Designing a nanobody against a Mucorineae MPN domain-containing protein

Target sequence: MVQNNTIGLHAYIIPLLHAAKYPSSEVCGVLLGENTSTGLFVKTAIPFFHHWTAVTPMLEVALKQSDIYAKKNGLSIVGWYHGNARDDDTVLPERAIKVTETIKKNNQDQAIIFLIDNKQFASLEPNKSAITPFVHVDNQWKKIKEPFNNDEVEFSNVDTYSKFRDIFSSAAYDRIYDFDEHIGDISLNWLETSKIVL

Starting nanobody: QVQLVESGGGLVQAGGSLRLSCAASGRISSFFAMGWFRQAPGKEREFVAVVKLRRGRTDYAHSVKGRFTISRDNAKNTVYLQMNSLKPEDTAVYYCAVLKDYYERDDAAYWGQGTQVTVSS

In silico complex, binder last:
Amino acid sequence: MVQNNTIGLHAYIIPLLHAAKYPSSEVCGVLLGENTSTGLFVKTAIPFFHHWTAVTPMLEVALKQSDIYAKKNGLSIVGWYHGNARDDDTVLPERAIKVTETIKKNNQDQAIIFLIDNKQFASLEPNKSAITPFVHVDNQWKKIKEPFNNDEVEFSNVDTYSKFRDIFSSAAYDRIYDFDEHIGDISLNWLETSKIVL
Amino acid sequence: QVQLVESGGGLVQAGGSLRLSCAASGRISSFFAMGWFRQAPGKEREFVAVVKLRRGRTDYAHSVKGRFTISRDNAKNTVYLQMNSLKPEDTAVYYCAVLKDYYERDDAAYWGQGTQVTVSS
Repeated sequence: MVQNNTIGLHAYIIPLLHAAKYPSSEVCGVLLGENTSTGLFVKTAIPFFHHWTAVTPMLEVALKQSDIYAKKNGLSIVGWYHGNARDDDTVLPERAIKVTETIKKNNQDQAIIFLIDNKQFASLEPNKSAITPFVHVDNQWKKIKEPFNNDEVEFSNVDTYSKFRDIFSSAAYDRIYDFDEHIGDISLNWLETSKIVL
Repeated sequence: QVQLVESGGGLVQAGGSLRLSCAASGRISSFFAMGWFRQAPGKEREFVAVVKLRRGRTDYAHSVKGRFTISRDNAKNTVYLQMNSLKPEDTAVYYCAVLKDYYERDDAAYWGQGTQVTVSS
């Protein structure tokens, strides 16, 4: 049977809010969820960086703290999300692949990547995803062309697109903090984004 | 409003089989999944199995995979749990649920009243 990955509301919303807060910057973070009998259930996300310049020690710290948080909440790191700085850049960066290969090794050889589609995000068409998921099949990262409406990758909430538009219109992205911000102010909660976003 | 009516529980010897049924009244098409949880005395209610309502994909707890099969009859708005190779550890009250977004007990929009399954050694 084909792998079946289920995507929770916050796993879609949080990466897009992160990108919305930093619209001209590269953004990235991890996806949290659990392994199921047929694939992954991706439940939420933790924002990491909005100016990632290949600072390896900071990535390792963010990954470790996220892993501790995830395990405390009965979750695992199951993927990575990435948004390129330019609107027309649709390429999944090699550094995103490398990080996700490590995540995959540490998660029973399963992981998923979300690439933010800046052009679709700017247009916000009602039935179009602003995220392109990639799954690992036959030793390659396969792009899912009909995202979130197929047997390989589907939403748990049928209203995900409309709920994102409502949350986006309320300027909820101002309440997202990432690890970059936390370094400068340790009181900022970058780990519990689901409690912050309506 | 959705109401869930369960049936099929009972007493069975280890190695035996039971089939649980849960009929839903009302509209469930916008919810994520319908399925079964169970609660043994002194324990938390735990996930057993679900069928996702949009595409019919199923998921199981590790403890029941390969022994239990969930199925759905869309025409009757009913889910079934076929329980084979039953063990004393399967003894619990089994609850039908309609789930909003996740497989967690706190995500259930509606619960049934529960049906007792007792597996004797």

The site combines target strand residues such as T6, F41 and E154 with loops around N4, S37, N149–D151 and S156–D159. The binder meets it with all three complementarity-determining regions (CDRs). Numbering is sequential along each chain, with no antibody scheme applied. All structures and binding outcomes here are computed predictions, not measurements. Each design is built from and compared with the reference, the best design so far.

Q: Would dropping R55Y from the panel mean missing a better binder?

A: Yes, it is predicted to bind better and becomes the reference. In CDR2, R55 forms a salt bridge with target E154. Tyrosine gives that up but lies against target N149, N150, D151 and E154, hydrogen bonding to the backbone of the first two. Broad ring contact appears to outweigh the charge pair.

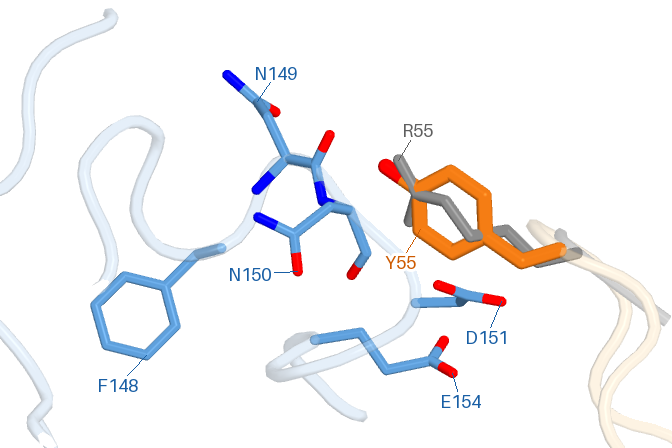
R55Y beside target N149, N150, D151 and E154, with the old side chain gray, the new one orange and target residues blue. Here and below, any dashes link polar atoms that lie close in one sampled model; the description keeps to bonds found in a majority of the models.

Q: True or false: R54T would impair recognition of the target?

A: True, predicted recognition is weaker. This CDR2 position trades a hydrogen bond to target N149 for one to E154. Arginine's longer reach may suit it better.

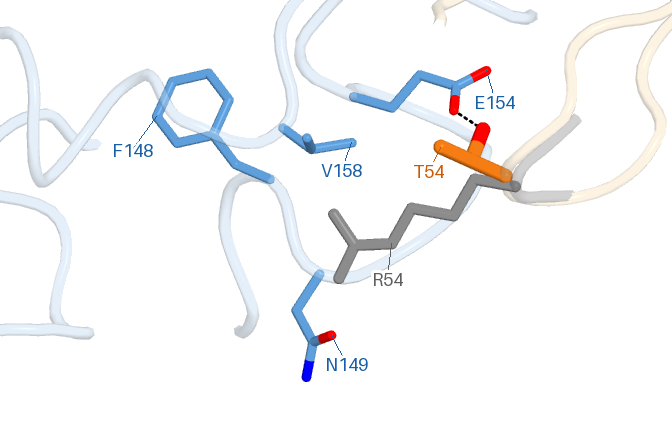
R54T near target N149 and E154.

Q: Would swapping the reference for the F32I, D59Q design improve our hit?

A: No, it is a large predicted setback. In the reference, CDR1's F32 rests against target T6, F41 and S156, while CDR2's D59 hydrogen bonds to target S37. The design cannot be placed reliably, and neither substitution can be singled out.

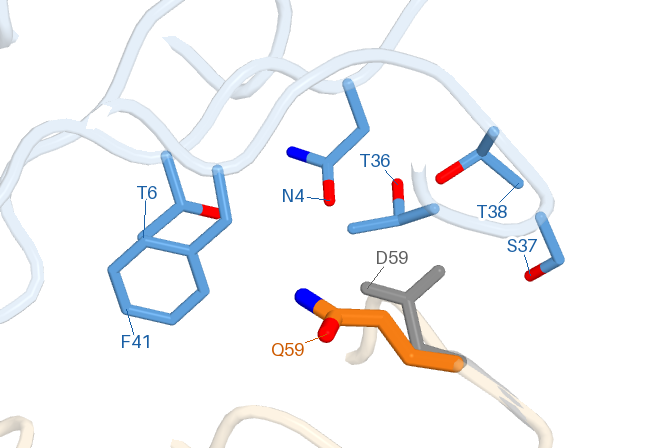
D59Q, overlaid on the reference pose, near target T36, S37 and T38.

Q: How would you characterise the effect of D101N on binding?

A: Neutral: modelled binding is about the same, and D101 stays. In CDR3, both residues hydrogen bond to target N157 and, through their backbone, to S156. Shape and hydrogen bonding seem to matter more here than charge.

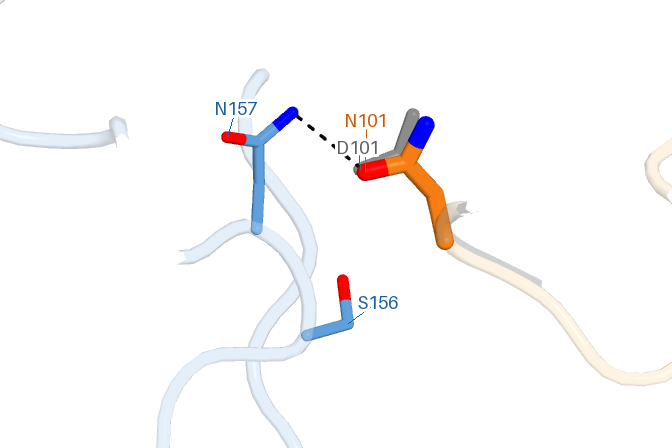
D101N beside target S156 and N157.

Q: Does the R57Q, D101Y design bind more tightly than the reference?

A: No, computed binding is far weaker. Glutamine cannot keep the salt bridge from CDR2's R57 to target D151, and tyrosine adds bulk beside target N157. Either could be responsible, as no dependable complex emerges.

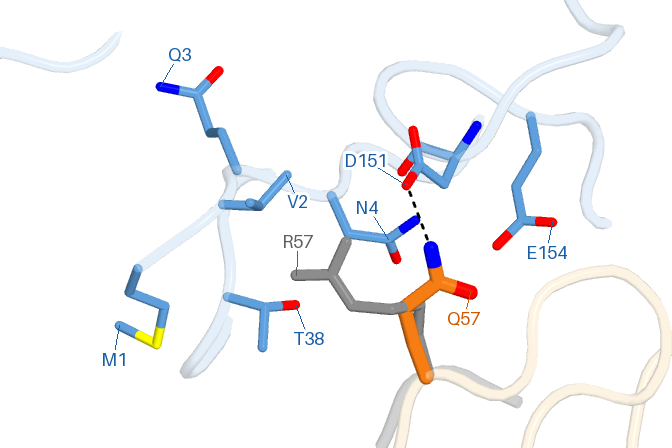
R57Q near target V2, N4 and D151.

Q: Is binding increased, decreased or unchanged by R54Y with D101L?

A: Greatly decreased, in the prediction. The original residues hydrogen bond to target N149 and N157, respectively. Less polar replacements may suit these asparagines poorly, but their own contacts are too uncertain to read.

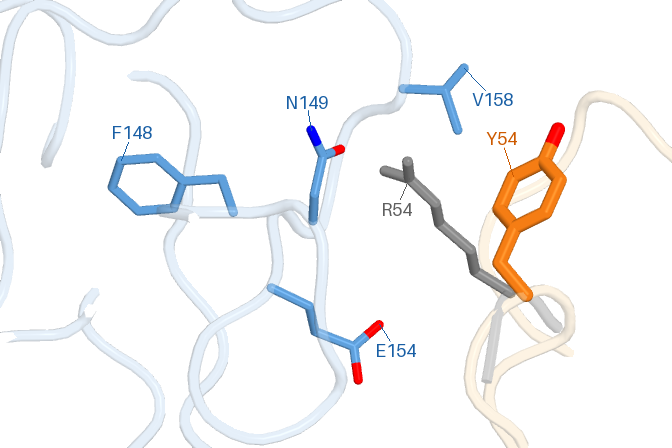
R54Y, overlaid on the reference pose, near target N149, E154 and V158.

Q: Would leaving out the F32M, T58S design mean missing a better binder?

A: Yes, predicted binding improves, and both substitutions join Y55 in the reference. F32 lay against target T6, F41 and S156, whereas flexible M32 meets S156 and V158. In CDR2, T58 only grazed target S37 and T38, and S58 makes no lasting contact. The binder shifts, adding a salt bridge from its K52 to target E154 and a backbone hydrogen bond from its K100 to target V158, while shedding a few other contacts. This reseating may explain the gain, which cannot be assigned to either substitution alone.

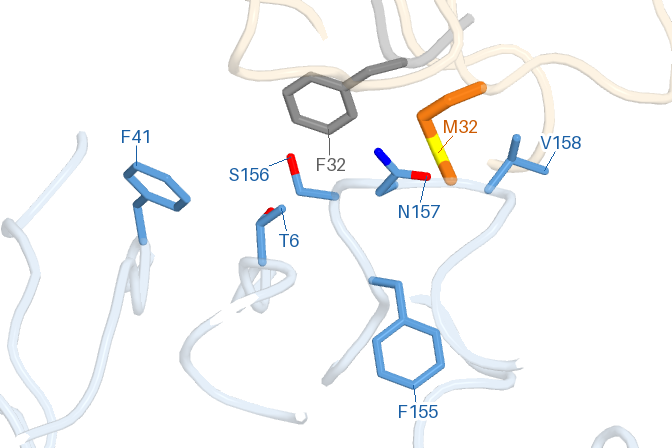
F32M near target T6, F41, S156 and V158.

Q: True or false: M32K with Y103N would impair recognition?

A: True, the predicted loss is large. A charge replaces the methionine beside target V158, and CDR3 loses the ring resting on target T6 and F41. Both plausibly spoil nonpolar packing, though there is no trustworthy structure to show it.

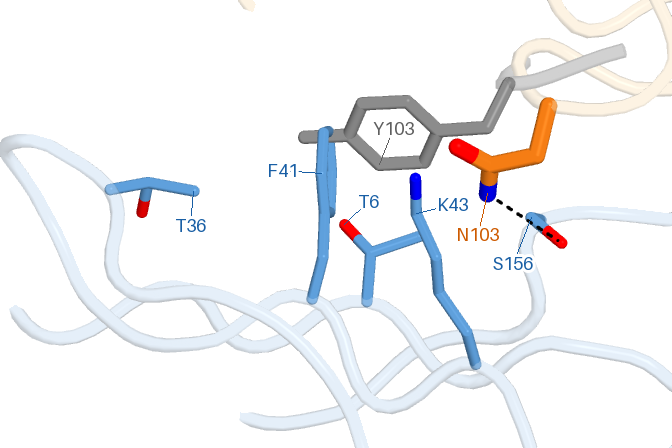
Y103N near target T6, F41 and S156.

Q: Would the M32I, Y55R design be an improvement on the reference?

A: No, it is a major modelled setback. Branched I32 only brushes target F155, S156 and V158. R55 forms a salt bridge with target D151 but lacks tyrosine's contact with N150 and E154. That fits the earlier preference for Y55, although I32 may contribute.

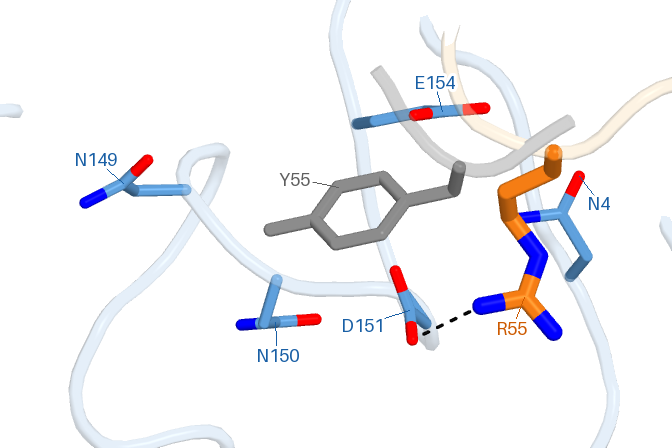
Y55R beside target N150, D151 and E154.

Q: How would you characterise Y55N combined with R57Q?

A: Unfavourable: predicted binding suffers. N55 has no stable hold on the target, and Q57 loses the salt bridge to target D151. Binder R54 picks up bridges to target D151 and E154, apparently too little compensation, while binder K52 loses its hydrogen bonds to target N4 and T6.

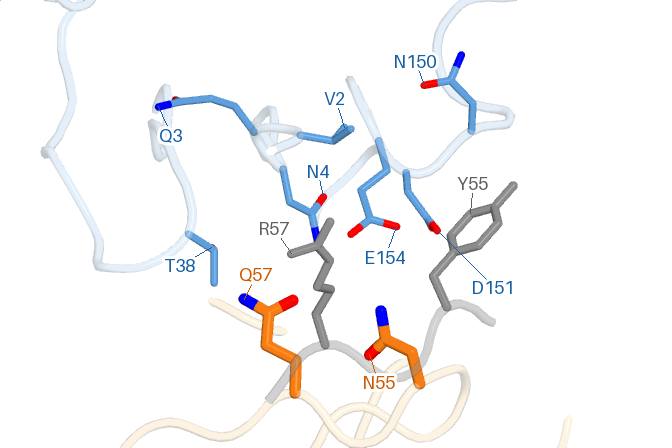
Y55N and R57Q near target N4, N150, D151 and E154.

Q: Does the E104R design bind more tightly than the reference?

A: No, it is expected to bind more weakly. CDR3's E104 has no persistent target contact in the reference, and arginine merely skims target H10, so the contacts do not explain the loss.

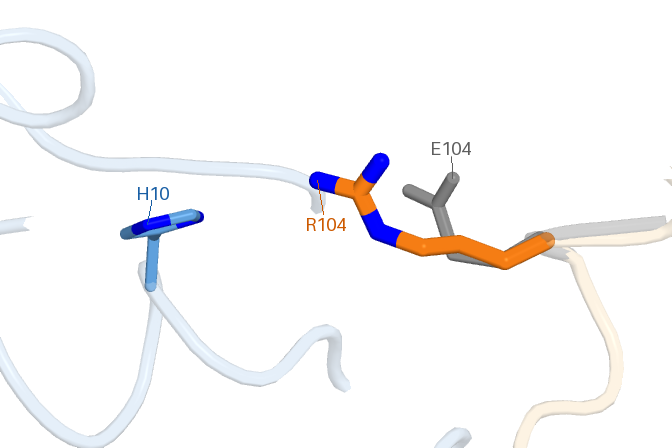
E104R near target H10.

Q: Does Y103T leave binding increased, decreased or unchanged?

A: Sharply decreased, as computed. Threonine still reaches target F41 and S156, but loses the packing against T6 and the backbone hydrogen bond to S156. Binder Y102 moves onto this patch, and binder K100 lets go of target V158. The large ring at 103 may keep CDR3 seated.

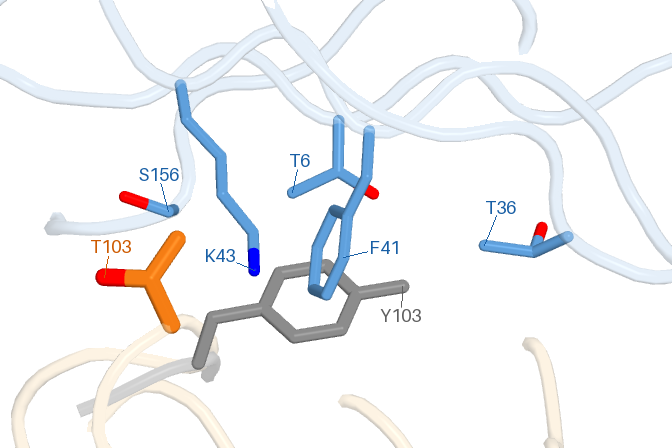
Y103T beside target T6, F41 and S156.

Q: Would dropping the K52Y, Y55K design cost us a better binder?

A: No, predicted binding falls steeply, leaving no credible arrangement on the target. The design removes both the lysine that links target N4, T6 and E154 and the ring covering N150, D151 and E154. Their separate costs are unknown.

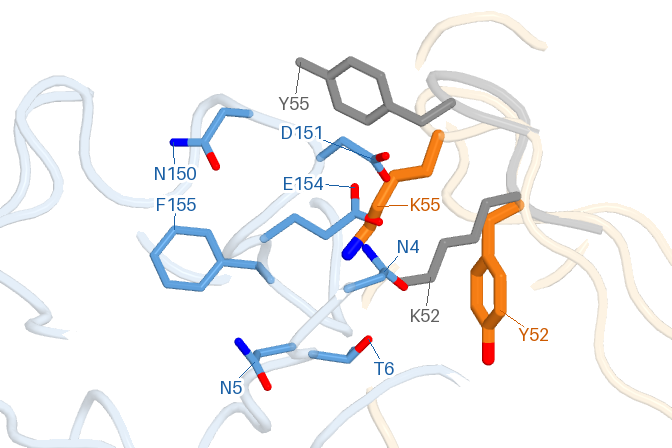
K52Y and Y55K, overlaid on the reference pose, near target N4, T6, D151 and E154.

Q: True or false: Y55T would impair recognition?

A: True, and severely so in the model. Threonine keeps no regular contact with the target, seemingly being too short to replace the ring. Binder K52 also loses its hydrogen bonds to target N4 and T6, as does R54 to target N149, suggesting that Y55 steadies its CDR2 neighbours.

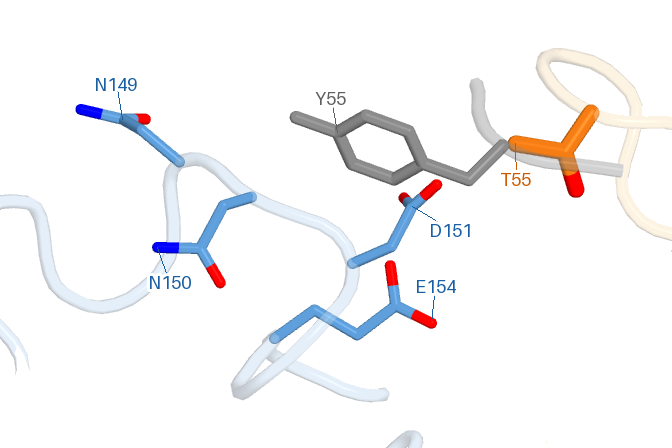
Y55T near target N149, N150, D151 and E154.

Q: Would swapping the reference for D101L improve our hit?

A: No, it is a large predicted setback. D101 hydrogen bonds to target S156 and N157, which leucine's side chain cannot do. That probably explains the loss, although the new geometry is uncertain. D101L may thus have sufficed for the earlier decline alongside R54Y.

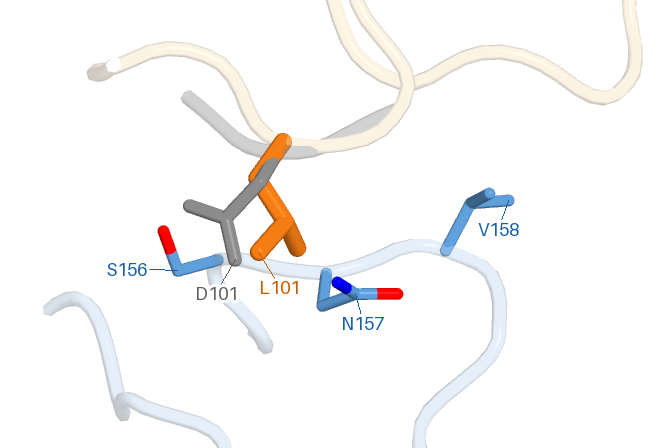
D101L, overlaid on the reference pose, near target S156, N157 and V158.

The best design carries F32M, R55Y and T58S, and is predicted to bind far better than the start, with a confidently modelled interface.

Final sequence: QVQLVESGGGLVQAGGSLRLSCAASGRISSFMAMGWFRQAPGKEREFVAVVKLRYGRSDYAHSVKGRFTISRDNAKNTVYLQMNSLKPEDTAVYYCAVLKDYYERDDAAYWGQGTQVTVSS

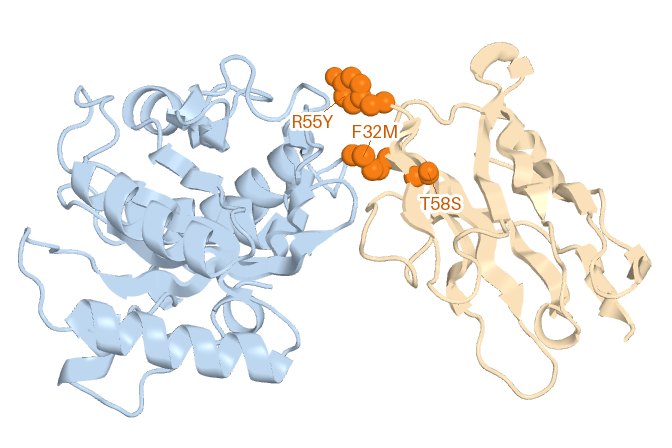
The final complex, with the target pale blue, the binder pale orange and the changed side chains as orange spheres.

For this target, the predictions favour aromatic rings at binder positions 55 and 103, the first covering target N150, D151 and E154, the second T6 and F41. They favour long, basic side chains at binder 52, 54 and 57, facing acidic and polar partners, though 52 and 57 were changed only in pairs. Binder 101 suits a small polar residue, aspartate or asparagine. Methionine at 32, tested together with S58, accompanies backbone pairing between CDR3 and target S156 and V158. The predictions argue against threonine at binder 54, 55 or 103, leucine at 101 and arginine at 104.